Nanobody substitutions against a ribonuclease 3 domain

The surface this nanobody covers lies on the double-stranded RNA-binding domain of Spiroplasma citri ribonuclease 3. It is formed mainly by two helices, with a neighbouring loop and strands at one side. Structures and changes in binding alike come from a computational model, and none has been measured.

Target sequence: DYKTELQEFLQAGDARTLEYKLIKESQPLEGNRVLYTVVAEIGGIRYGEGCGYTHKEAEQLAARDALQKLAT

Starting nanobody: QVQLQESGGGLVQPGGSLRLSCAASGDTSSINVVGWYRQAPGHQRELVAVKILETVELYTESVKGRFTISRDNARKMVYLQMNSLKPEDTAVYYCNARSVRIRGGRPELYNYWGQGTQVTVSS

Modelled complex:
């Protein structure tokens, strides 16, 4: 669970400033699915971005992207 | 300060295996990311694998399923198990340790690198 791992990676104070914000919804795609784009922000600074067909999926991918950028 | 020393490189035939070791010394208490990078002649250093804390592992696509990163905190060791080696894997492999902290939303980063160990895959 990348959201949990990102929270554990952060120090307690900065973990409380972790927010996931929806920044884009696609027009309906095949099967009337909507693609959501979410960013992970820490202290108001964008660290990761992810896309998925649910808010939860997009958030997990945003957390993964943030972890990758912080770790590499 | 953290010092890193790699070992385990060498010459191996295609399809063979090697296990790289990285010994860490100094104060490793703040290290929350470990990894392996490689550099072939004429190329920039590229990511091979990273391990974040005890659980998250990320690999470059060309090594997925063949390479495994692991960490032994008690012994202060980082390993890279390399199986099914290909000539394209020929490079100098570098151990990396990072201390990554976020303070007030800003990253505070310390990087430590080893000297590298040569891996040559040749028939």

Numbering runs sequentially along each chain and follows no antibody scheme. At the start, the binder's CDR1 and CDR2 lie against the helices around the target's F9, while CDR3 reaches toward the target's D14 and Y47. Each round makes substitutions in the parent, the best binder so far, and is judged against it.

1. Would the variant with L to F at position 58, I to V at position 102 and R to I at position 106 bind less well than the starting design? No, it is predicted to bind better, and it becomes the parent. In CDR2, L58 touched only the target's Q68, whereas the broader F58 ring also covers R64 and L67 on that helix. In CDR3, the smaller V102 keeps the target's L10, D14 and L70 but gives up I42 and Y47, and position 106 remains peripheral. The added nonpolar packing at 58 is a plausible cause, though this round does not isolate it.

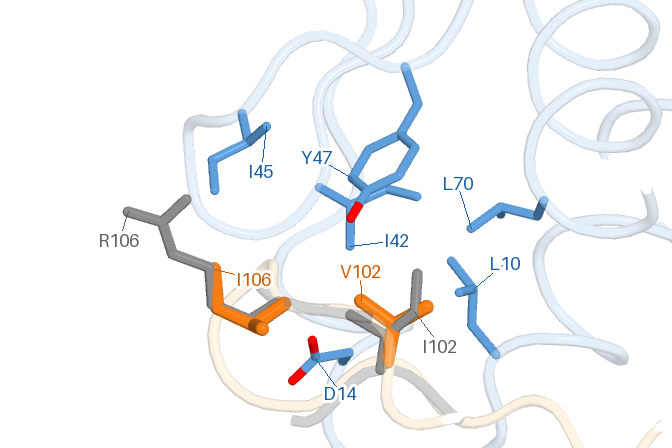
I to V at position 102 and R to I at position 106 near the target's L10, D14, I45 and Y47, with old side chains gray, new ones orange and target residues blue. Throughout, dashed lines are the polar contacts of just the one model drawn; the text counts only contacts that most of the models share.

2. What do N to T at position 32, L to I at position 53 and F to Y at position 58 do to complex formation? It is predicted to be strongly disfavoured, and the parent stays. The binder docks differently. T32 in CDR1 only grazes the target's F9, against which N32 rested. Residue 53 leaves the target's E8 and F9 for Y47 and L70, and Y58 ends up beside the target's A12. Even these conservative changes, taken together, seem to upset the fit across the helices.

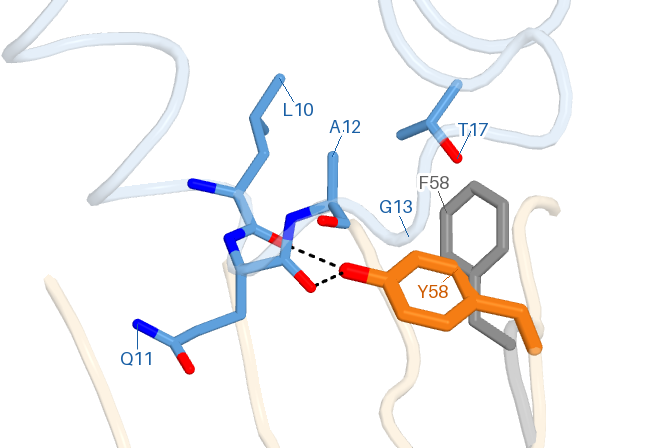
F to Y at position 58, with the target's L10, Q11, A12 and G13.

3. Will N to L at position 32, F to Y at position 58 and G to R at position 104 let the binder engage more strongly? No, much weaker engagement is predicted, and the variant is dropped. The model finds no reliable placement, so the new contacts are unknown. In the parent, the G104 backbone hydrogen-bonds to the target's D14. Arginine might restrict that flexible stretch of CDR3, but the changes beside the target's F9 and L67 could equally be responsible.

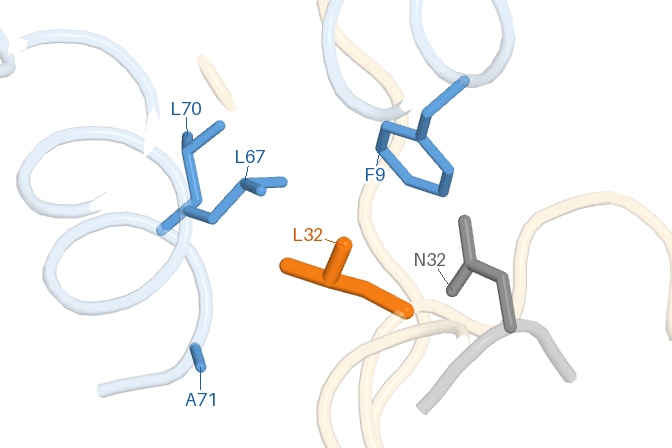
N to L at position 32, with the target's F9, L67, L70 and A71.

4. Could I to V at position 52, T to R at position 55 and V to R at position 102 cost the binder some grip? Yes, the predicted grip loosens greatly, so the parent is kept. In a shifted complex, the shorter V52 retains the target's F9 but loses L67 and A71. R102 leaves the target's L10 and L70 to lie by D14 and A15, and the backbone bonds from binder residues 103 and 104 to D14 vanish. R55 turns a hydrogen bond with the target's E5 into a salt bridge, which apparently cannot offset these losses.

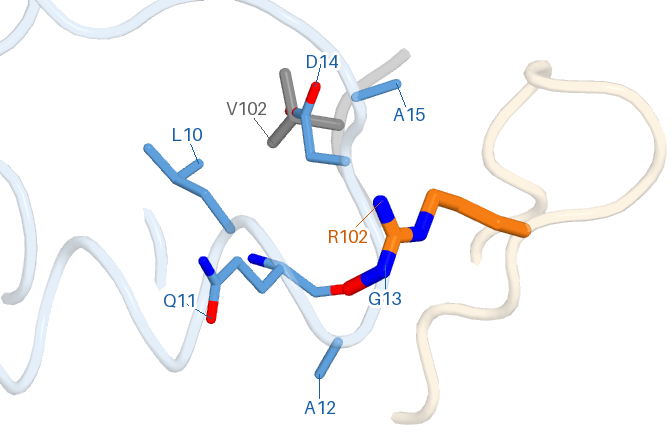
V to R at position 102, with the target's L10, G13, D14 and A15.

5. Would F to Q at position 58, R to T at position 103 and I to R at position 106 make the binder hold less well? Yes, far less well in the prediction, and they are discarded. Polar Q58 keeps only the target's Q68, losing R64 and L67. T103 lacks the backbone bond that R103 made to the target's D14, and R106 is marginal. The starting design already had arginine at 106, so suspicion falls more on the other changes.

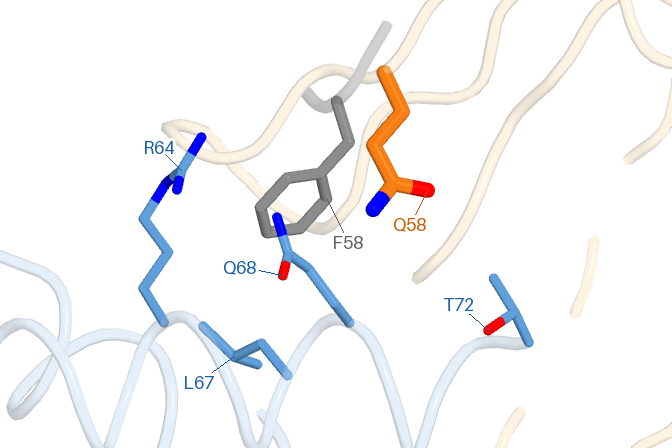
F to Q at position 58, with the target's R64, L67 and Q68.

6. How does complex formation respond to T to K at position 55, R to K at position 98 and N to D at position 111? It is predicted to be favoured, and this variant is the new parent. K55 lies against the target's acidic E5, replacing a hydrogen bond, and neighbouring V56 now reaches the target's L67. K98 still touches the target's A71 but loses arginine's bond to its backbone. Residue 111 makes no lasting contact in either form. Closer CDR2 packing may help, but the contacts do not clearly account for the gain.

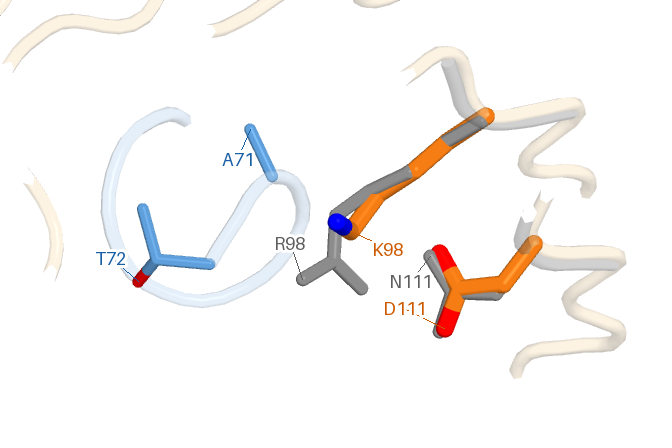
R to K at position 98 and N to D at position 111, with the target's A71 and T72.

7. Will N to W at position 32, G to I at position 105 and P to M at position 107 strengthen engagement? No, it is predicted to weaken sharply, and the parent stands. The binder shifts, with W32 spreading over the target's F9, L70 and A71 and M107 moving from the fringe onto F9. Meanwhile the binder's V33, I52 and L53 all lose F9, which suggests that the newcomers displace existing packing. I105 also lacks the backbone hydrogen bond from G105 to the target's Y47.

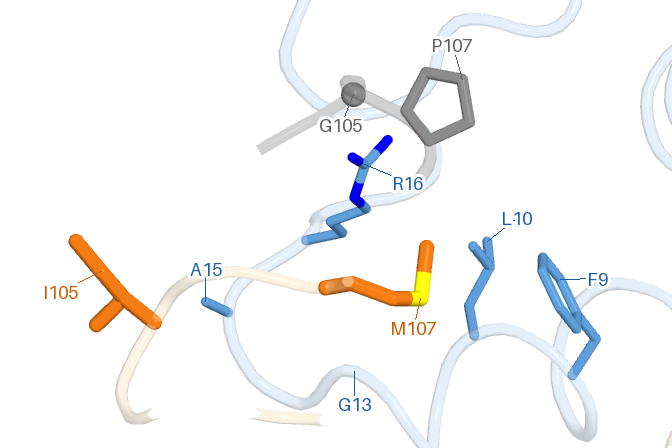
P to M at position 107 and G to I at position 105, with the target's F9, L10 and G13.

8. Could I to A at position 52 and V to T at position 102 loosen the grip? Yes, the modelled grip is far looser, and neither is kept. The binder settles elsewhere: A52 trades the target's F9, L67 and A71 for E57, while T102 abandons L10 and L70 to hydrogen-bond with the target's E49. Shrinking one hydrophobic anchor while making another polar probably leaves too little to hold the original site.

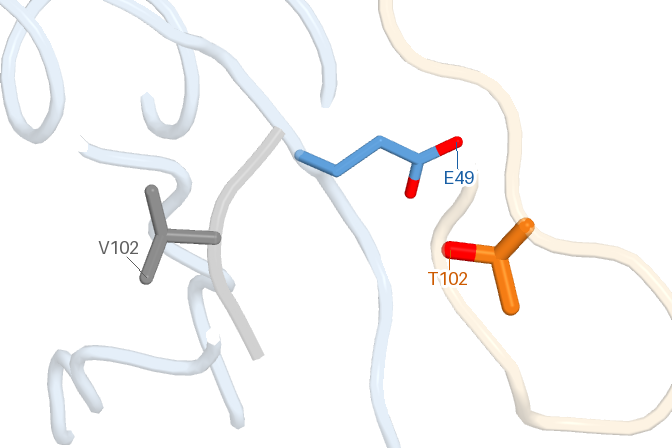
V to T at position 102, with the target's E49.

9. Would a variant with I to L at position 52, L to W at position 53 and R to A at position 103 bind less well? Yes, it is predicted to be weaker, so it is set aside. L52 preserves the contacts of isoleucine, and 103 stays at the margin of the target's D14. Bulky W53, however, loses the target's E8 and only brushes F9, while V56 loses the target's Y2 and L67. Poorer CDR2 packing seems to outweigh new salt bridges from K55 to the target's E5 and E8.

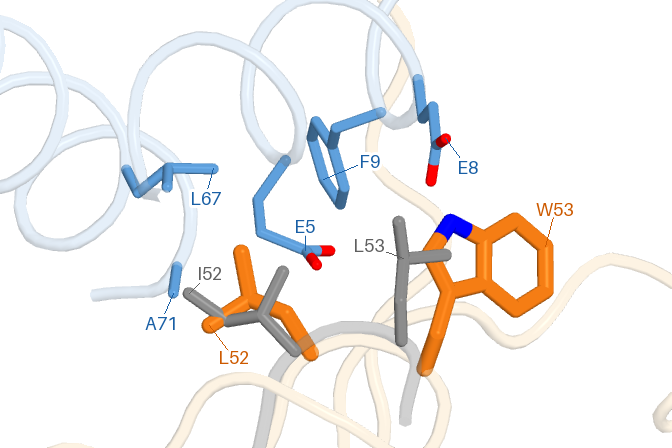
I to L at position 52 and L to W at position 53, with the target's E8, F9, L67 and A71.

10. What happens to complex formation with K to R at position 55 and R to Q at position 103? It is predicted to be essentially unaffected, and the parent is retained. R55 forms a salt bridge with the target's E5, which K55 simply touched, and Q103 skims the target's D14 as arginine did. The bridge may add little because exposed charges are already well solvated by water.

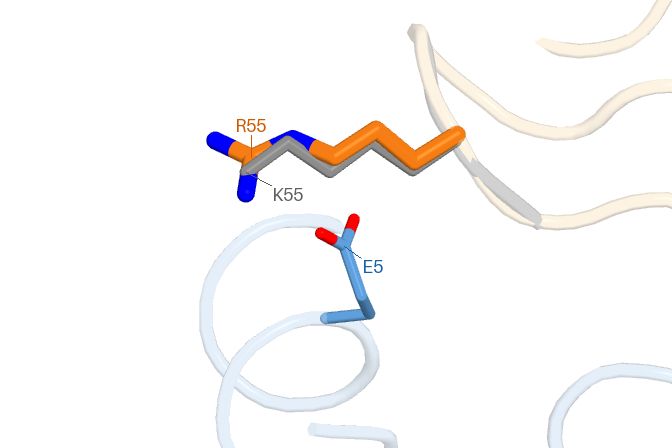
K to R at position 55, with the target's E5.

11. Will K to S at position 55, F to Y at position 58 and G to W at position 104 let the binder engage more strongly? No, the prediction is far weaker engagement, and the parent remains. No dependable complex emerges to explain why. The variant removes a positive charge beside the target's E5, adds a hydroxyl to the ring that covered L67, and puts great bulk where glycine skirted the target's G43 and I45.

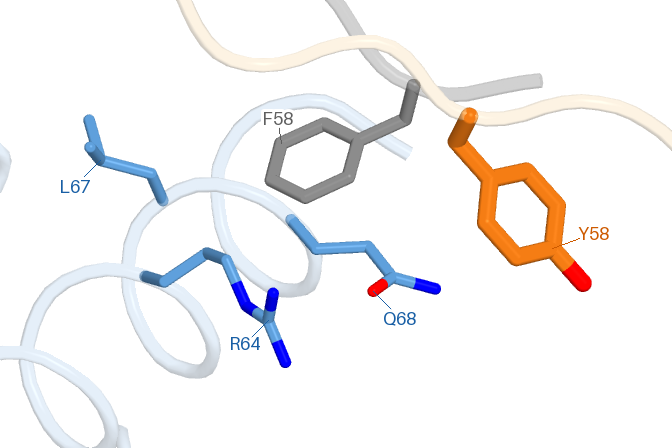
F to Y at position 58, with the target's R64, L67 and Q68.

12. Could N to A at position 32, F to Y at position 58 and P to L at position 107 cost some grip? Yes, a great deal is predicted to be lost, and the variant is rejected. A32 still meets the target's F9, and L107 nestles against the target's I42, Y47 and L70. But the binder shifts, leaving Y58 only a glancing contact with the target's Q68, and the bond from G105 to the target's Y47 breaks. Tyrosine at 58 has accompanied a large setback each time, hinting that its hydroxyl fits poorly, though it is never tested alone.

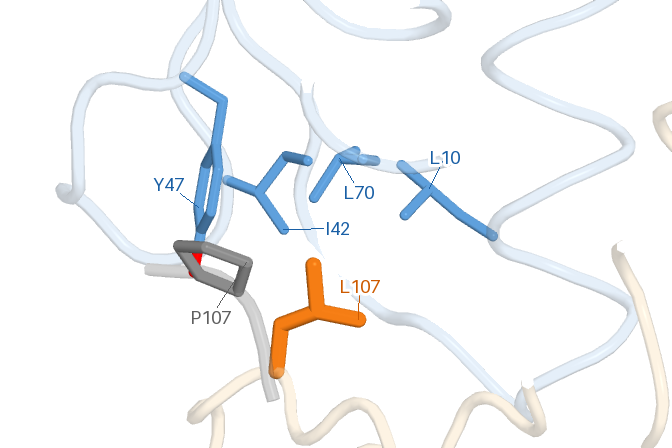
P to L at position 107, with the target's L10, I42, Y47 and L70.

13. Would F to D at position 58, R to N at position 103 and I to Y at position 106 leave the binder holding less well? Yes, it is predicted to hold much less well, and the parent is unchanged. The model cannot place this variant with confidence. Since 103 and 106 were peripheral, 58 is the likeliest cause: aspartate might pair with the target's R64, but it cannot supply a nonpolar face for L67.

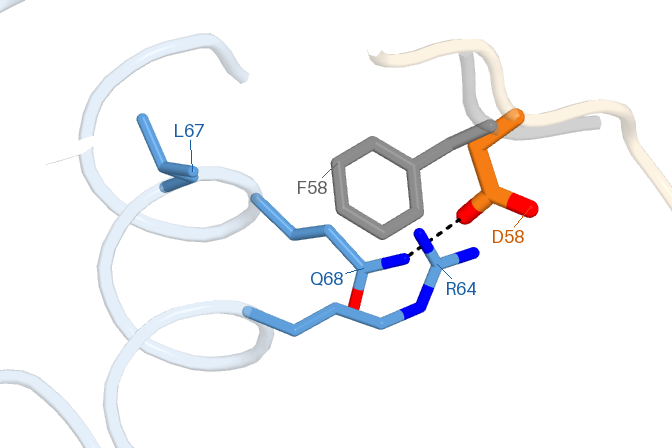
F to D at position 58, with the target's R64, L67 and Q68.

14. How do E to S at position 54 and S to A at position 99 affect complex formation? It is predicted to stay about the same, so they are not adopted. Neither position, in CDR2 and CDR3 respectively, holds a steady contact before or after. The binder's R101 gains contact with the target's A12 and G13, and V102 forms a backbone-to-backbone hydrogen bond with the target's D14, without evident benefit.

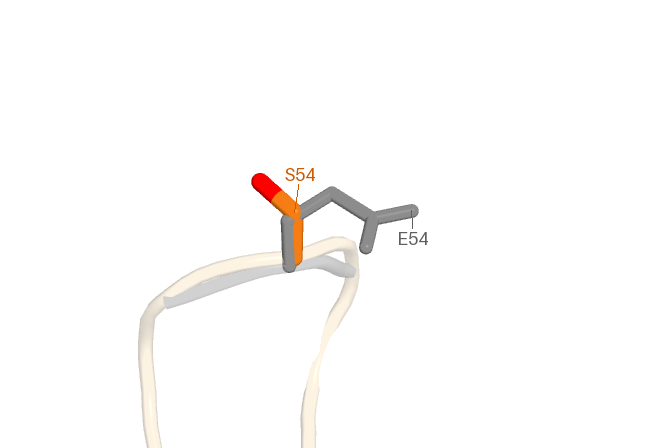
E to S at position 54, with no target residue close enough to draw.

15. Will L to I at position 109 and Y to D at position 110 let the binder engage more strongly? Yes, stronger engagement is predicted, and this variant becomes the parent. Neither CDR3 position touches the target consistently in either design, so contacts do not explain the result. An indirect effect on loop shape or charge is possible.

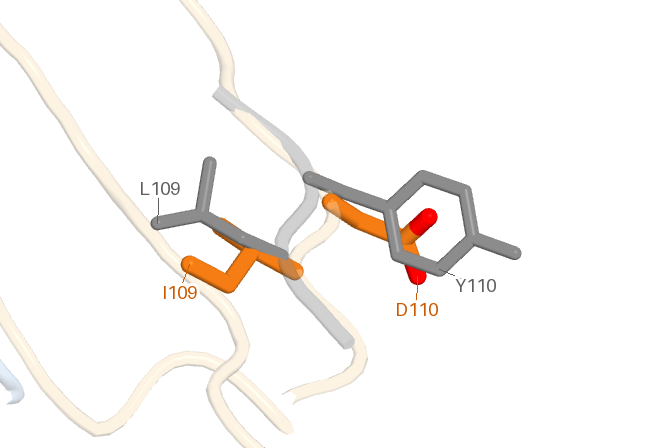
L to I at position 109 and Y to D at position 110, with no target residue close enough to draw.

16. Could N to Y at position 32, F to M at position 58 and G to I at position 105 cost the binder some grip? Yes, the predicted loss is large, and the parent is kept. No trustworthy docking is found. The substitutions alter residues that met the target's F9, L67 and Y47, so the blame cannot be divided. Methionine is nonpolar, but it lacks the flat face that F58 laid on the helix.

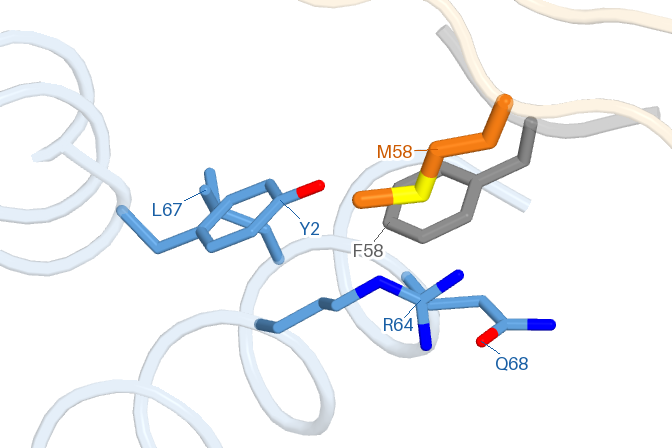
F to M at position 58, with the target's R64, L67 and Q68.

The best design overall comes from round 15 and also carries the substitutions of rounds 1 and 6. It is predicted to bind far better than the starting nanobody, with a confidently modelled interface.

Final nanobody: QVQLQESGGGLVQPGGSLRLSCAASGDTSSINVVGWYRQAPGHQRELVAVKILEKVEFYTESVKGRFTISRDNARKMVYLQMNSLKPEDTAVYYCNAKSVRVRGGIPEIDDYWGQGTQVTVSS

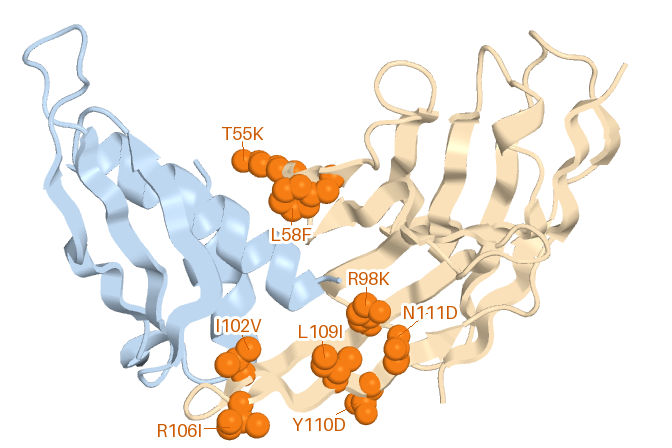
The whole final complex, with the target pale blue, the binder pale orange and side chains that differ from the start as orange spheres.

For this target, the predictions favour nonpolar side chains fitted closely to the helices. The target's F9 is central, surrounded by the binder's N32, V33, I52, L53 and V100. Position 52 suits an aliphatic residue long enough to reach the target's L67 and A71, and 58 suits phenylalanine across R64, L67 and Q68, with V56 packing nearby. In CDR3, the models favour valine or a similar hydrophobe at 102 against the target's L10, and glycine at 105, whose backbone bonds to the target's Y47. Lysine or arginine suits 55 beside the target's E5, and lysine serves at 98 against A71. Aspartates at 110 and 111 accompany predicted gains for unclear reasons.

The predictions argue against replacing N32 or F58, shrinking 52, adding bulk at 53 or at glycines 104 and 105, making 102 polar, and trading packing for salt bridges. Because every round changes several residues, these preferences are inferred from combinations.